Q: The target is a SecDF P1 head subdomain domain-containing protein from Rhodobacterales, possibly just one domain of it: MTIRAALFTLLWSTTALANEAATVLFVSGPSRQLNFAQGDVLELHLSESGGQAEVFVRLGEPARDALADLTRLSVGQVIDIGFCDHIFTSPVVHASIDSGTFVITGTTVQRAEALRALWHGRTGCDELAPEIFELEAR

The starting binder is a nanobody: QVKLEESGGGLVQAGGSLRLSCAASGRTFSIFMMGWFRQTPGKERELVAAIFDSDDFIHYADSVKGRFTISRDNAKSTVYLQMNSLKPEDTAVYYCAALIKGSDDWYWGPGTQVTVSS

Co-folded model of the target and the binder:
């Protein structure tokens, strides 16, 4: 029953795995990690502030509910927020994020621009210069 | 199009207060977020506070938390910045800014000067 269906699923799954470059953002808590794809992010905007960047994010469903659950379970603990396997920031969760809206602060303009390009589908994680992840946010 | 106009800037002694207003006109229903930025000569513009259109989500820069309060009056399409316990380092041109739904670009007001004397 399952061998031929599994082979068909594997080929389809391999094609789906090739879409990992569309992953925009991850949020990692003590119990799980959430990966948000391009379609999970409804709004992504950046601004420059004091030589650093802010990234404003709004998530849609089901990502909004997933973040609310993760942050509710993580109150008083650190979560990691990043992209392309690199951490932007590791804030302490003071309350659940129920709106799906949040701001990433204290990052470099280069990383924020890379994240925006990734969200627009203009680049992939394998195309980014590794040096952008080595810059110090001031 | 959206047009922004700030008011309420001026000269104040340290420890004092000011309230800035930003009136939005035009296609205000399309605004996703409004905020306040500030800039001193020779420095990059910095975010002070922001408020989102549908969630009432509010963000403050660390340097102003507990001293500044952003609020919105949707009936007037107006955003306010109440600035308390002002310090000389708060001296800057303050800009109102808006993001339009689906846009990558900020729309800016002309700015209002705030000067805090020691």

Where do they meet?

A: Mainly on the target's strands, which present aromatic Phe56 along with Thr101 and Val103, and a polar group of Glu43, His45 and Arg58. Numbering runs sequentially along each chain, without an antibody scheme. All structures and outcomes here are computed predictions, not laboratory measurements.

Q: What does p.Asp104Ala do in the binder's CDR3?

A: It is predicted to impair binding, so the starting design remains the baseline. Asp104 only grazes target Leu44, His45, Arg116 and His120, yet the mutant cannot be placed reliably. The acid may complement nearby Arg116, though such faint contacts leave that uncertain.

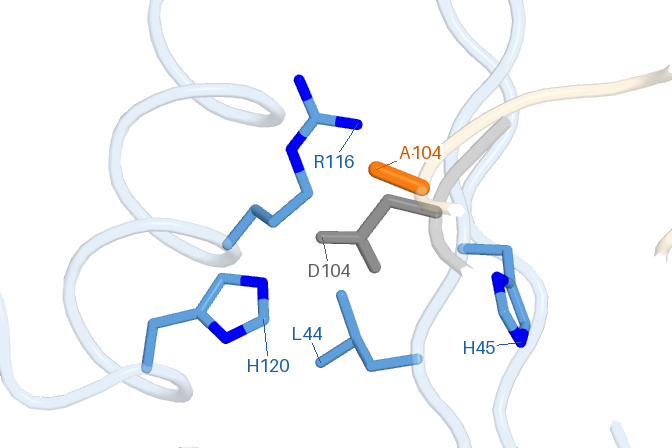
The p.Asp104Ala site with target Leu44, His45, Arg116 and His120, showing the old side chain in gray, the new in orange and target residues in blue. Only one of the repeated predictions is pictured each time, with dashes for its possible hydrogen bonds; the text counts only contacts that most of the models share.

Q: What about p.Phe52Val in CDR2?

A: This mutant ranks higher and becomes the baseline. Phe52 lies against target Phe56 and Thr101, while valine makes no consistent contact. However, binder Ala50 and Phe57 now reach Phe56, and the Gly102 backbone hydrogen-bonds to target Glu43, although binder Trp106 leaves target Ser47. Removing bulk probably lets the neighbours settle closer.

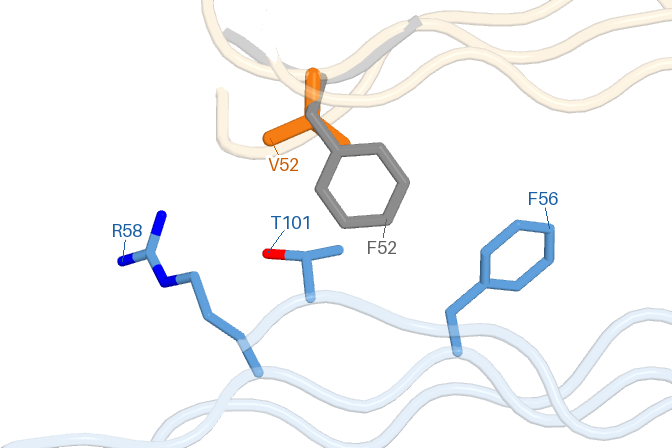
Substitution p.Phe52Val beside target Phe56, Arg58 and Thr101.

Q: How does p.Phe57Arg/p.Gly102Val, spanning CDR2 and CDR3, fare?

A: Predicted affinity falls sharply, and the pair is dropped. In the baseline, Phe57 rests on target Phe56, Thr101, Phe102 and Val103, and Gly102 bonds to Glu43. The mutant has no dependable binding geometry. Putting a charge on that largely nonpolar patch is a plausible cause, but the two substitutions cannot be separated.

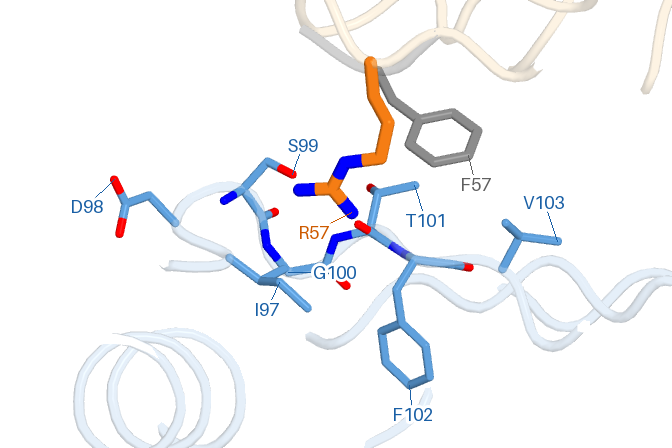
The p.Phe57Arg substitution with target residues Ile97 through Val103.

Q: And p.Lys101Tyr in CDR3?

A: The predicted effect is positive, and tyrosine is kept. Lysine hardly reaches target Glu43 despite their opposite charges, whereas tyrosine packs against it. A broad, rigid ring may offer a steadier surface than a flexible chain.

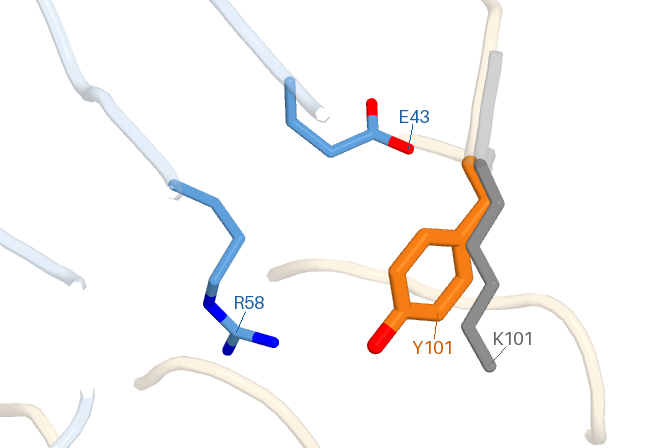
Substitution p.Lys101Tyr near target Glu43 and Arg58.

Q: What happens with p.Ile100Glu/p.Gly102Gln in the same loop?

A: Predicted affinity rises, and both join the baseline. Position 100 only brushes target His45, before and after. Gln102 hydrogen-bonds to the backbone of target Leu42, and to Glu43 through both its own backbone and its side chain. Binder Asp104 also gains packing and a salt bridge with target Arg116. The new bonds suggest a role for glutamine, but neither substitution appears alone.

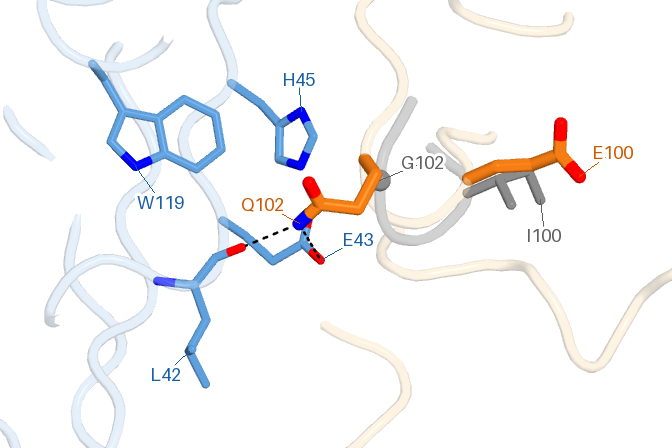
The p.Ile100Glu/p.Gly102Gln pair with target Leu42, Glu43, His45 and Trp119.

Q: What is the outcome of p.Asp104Trp in CDR3?

A: It ranks far lower, so aspartate stays. Tryptophan cannot form the salt bridge to target Arg116, and no convincing complex emerges. Since alanine also ranks lower, bulk alone is an unlikely explanation; the position seems to suit a small, acidic side chain.

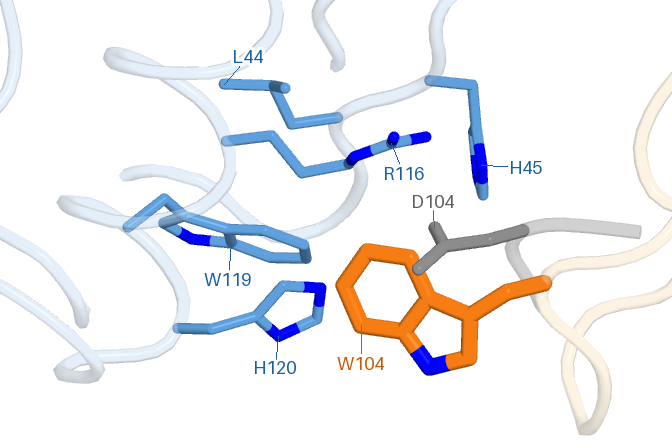
Substitution p.Asp104Trp among target Leu44, His45, Arg116, Trp119 and His120.

Q: How about p.Phe57Gln alone, in CDR2?

A: It is expected to hurt binding badly and is set aside. The ring that covers target Phe56, Thr101, Phe102 and Val103 is gone, and the binder's placement becomes uncertain. This isolates position 57 and suggests that a polar amide cannot replace its hydrophobic surface.

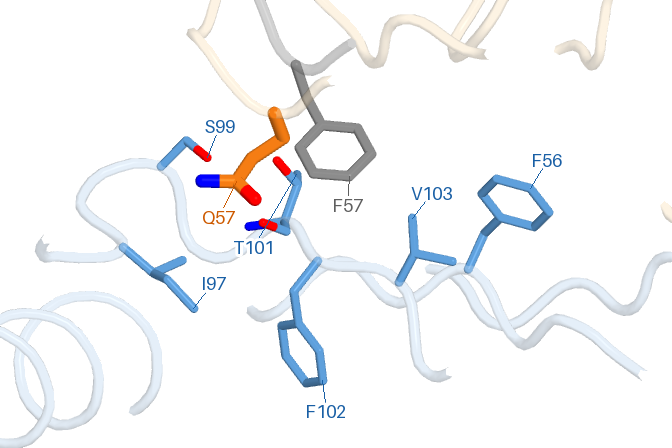
The p.Phe57Gln site with target Phe56, Thr101, Phe102 and Val103.

Q: What does p.Ser54Gly do in that loop?

A: It is predicted to improve binding and is carried forward. Serine's hydrogen bond to target Arg58 disappears, and glycine scarcely contacts it, but the backbone of binder Asp53 now bonds to that arginine. Glycine's flexibility may let the loop turn its backbone toward the target.

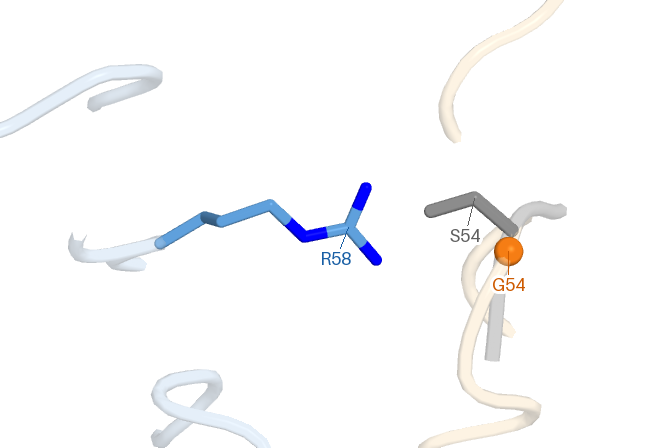
Substitution p.Ser54Gly next to target Arg58.

Q: And p.Val52Ile, also in CDR2?

A: The predicted effect is negative, so valine remains. In the current baseline, Val52 sits against target Thr101. Isoleucine merely skims Phe56, Arg58 and Thr101, while binder Trp106 loses its hydrogen bond to the target Leu46 backbone and its regained contact with Ser47. Together with the phenylalanine result, this implies little room at position 52.

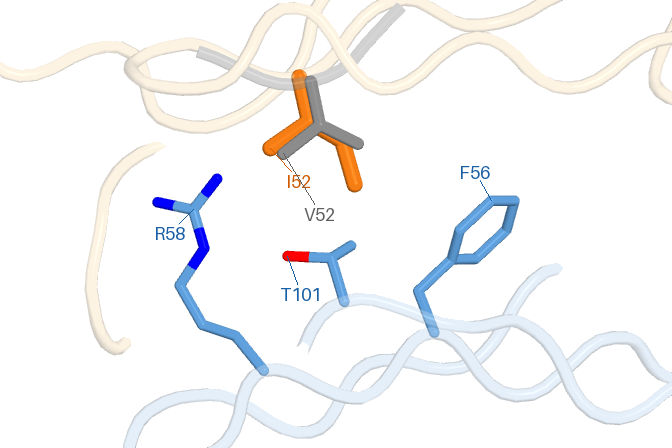
The p.Val52Ile site with target Phe56, Arg58 and Thr101.

Q: How does p.Leu99Thr in CDR3 compare?

A: It ranks higher and sets a new baseline. Threonine keeps leucine's packing against target His45 and adds a hydrogen bond, which probably suits the polar imidazole ring. Meanwhile, binder Asp104 gives up its salt bridge to target Arg116 and gains contact with His120, so that bridge appears dispensable.

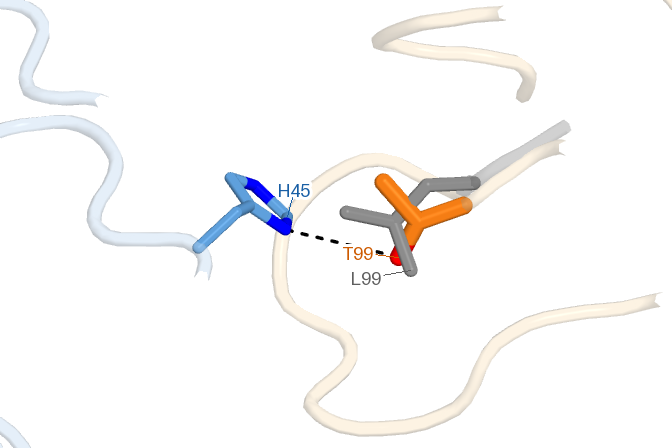
Substitution p.Leu99Thr beside target His45.

Q: What comes of p.Gln102Arg, further along CDR3?

A: Predicted affinity is essentially unchanged, and the baseline keeps glutamine. Arginine preserves the backbone hydrogen bond and packing with target Glu43, but lacks the side-chain bonds to Leu42 and Glu43. Those bonds may matter little, or attraction to the glutamate may offset their loss.

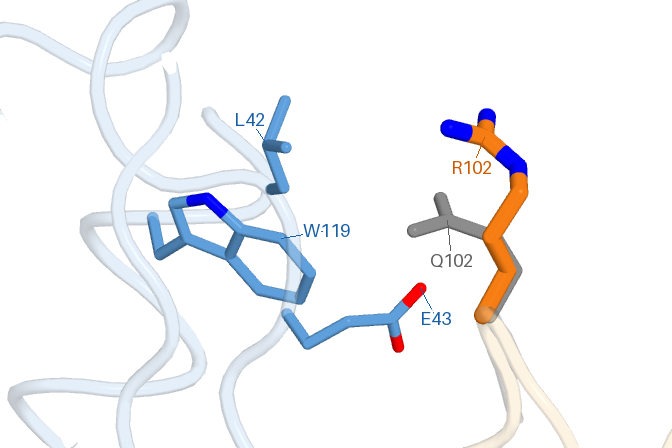
The p.Gln102Arg site with target Leu42, Glu43 and Trp119.

Q: What about p.Asp55Leu in CDR2?

A: Predicted affinity falls, and aspartate is retained. Asp55 forms a salt bridge with target Arg58 and hydrogen bonds with Ser99 and Thr101. Leucine has a similar branched shape but no charge or polar side-chain atoms, and it finds no lasting contact.

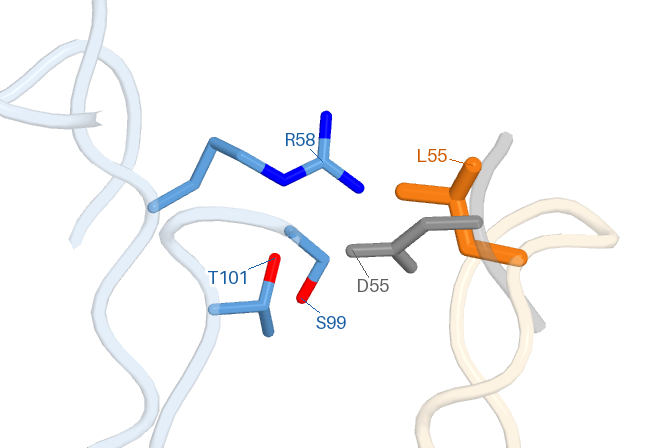
Substitution p.Asp55Leu near target Arg58, Ser99 and Thr101.

Q: How does p.Ser103Leu in CDR3 turn out?

A: The predicted effect is strongly negative, and serine stays. Ser103 bonds through its backbone to target His45. The mutant docks differently, with leucine against target Ile79, Pro91, Val93, Ile97 and Phe102. The larger side chain may fit poorly in the original arrangement, and its new hydrophobic contacts evidently do not compensate.

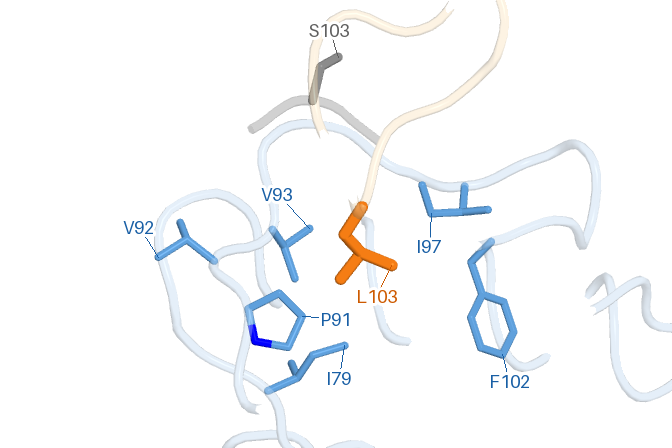
The p.Ser103Leu site with target Ile79, Pro91, Val93, Ile97 and Phe102.

Q: And p.Phe32Asp in CDR1?

A: It is predicted to impair binding severely and is not adopted. Phe32 lies across target Glu43, His45 and Arg58; with aspartate, no reliable arrangement is found. Lost ring packing and repulsion from Glu43 could both contribute, outweighing any attraction to Arg58.

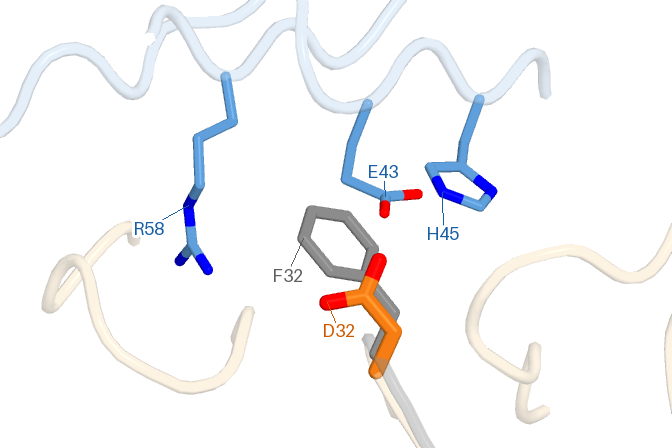
Substitution p.Phe32Asp with target Glu43, His45 and Arg58.

Q: What does p.Val52Thr/p.Phe57Pro do in CDR2?

A: The mutant ranks lower, leaving the baseline intact. Threonine contacts target Thr101 as valine does, but proline keeps none of Phe57's packing. Binder Ile58 reaches target Phe56, Asp53 trades its backbone bond to target Arg58 for a salt bridge, and Asp55 loses its bonds to target Arg58 and Ser99. The missing ring is the likelier cause, given p.Phe57Gln, though threonine's share is unknown.

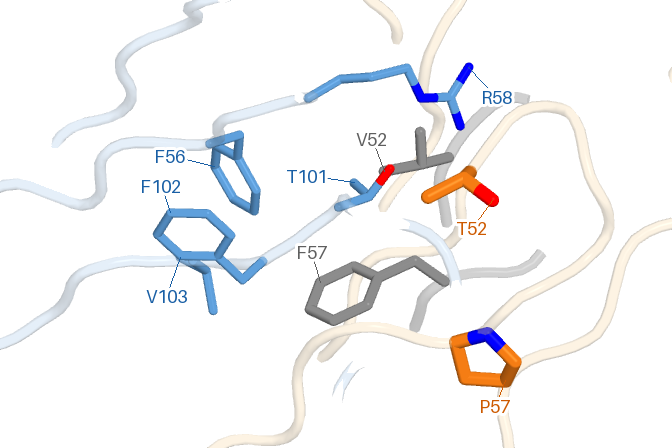
The p.Val52Thr/p.Phe57Pro pair with target Phe56, Arg58, Thr101, Phe102 and Val103.

Q: Which design ranks best overall?

A: The one carrying p.Phe52Val/p.Ser54Gly/p.Leu99Thr/p.Ile100Glu/p.Lys101Tyr/p.Gly102Gln. It ranks far above the start, with a confidently predicted interface. Its sequence is: QVKLEESGGGLVQAGGSLRLSCAASGRTFSIFMMGWFRQTPGKERELVAAIVDGDDFIHYADSVKGRFTISRDNAKSTVYLQMNSLKPEDTAVYYCAATEYQSDDWYWGPGTQVTVSS

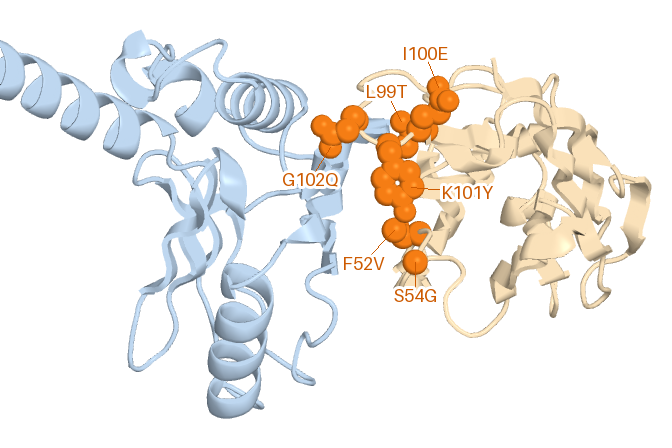
The whole final complex, with the target in pale blue, the binder in pale orange and side chains that differ from the start as orange spheres.

Q: What does this target want from a binder?

A: The predictions favor aromatic rings at binder positions 32 and 57, one across target Glu43, His45 and Arg58, the other on the patch around Phe56. In CDR2 they prefer compact valine at 52, glycine at 54 and aspartate at 55 to pair with target Arg58.

In CDR3 they favor threonine at 99 for target His45, tyrosine at 101 and either glutamine or arginine at 102 for Glu43, small serine at 103, and aspartate at 104 beside Arg116 and His120. Glu100 has no demonstrated benefit of its own. Binder Trp106 and framework residues Phe37, Glu44, Arg45 and Leu47 extend the modelled interface, although no mutant probes them.

The predictions argue against removing either ring, putting more bulk than valine at 52, or replacing binder Asp55, Ser103 or Asp104 with hydrophobic side chains.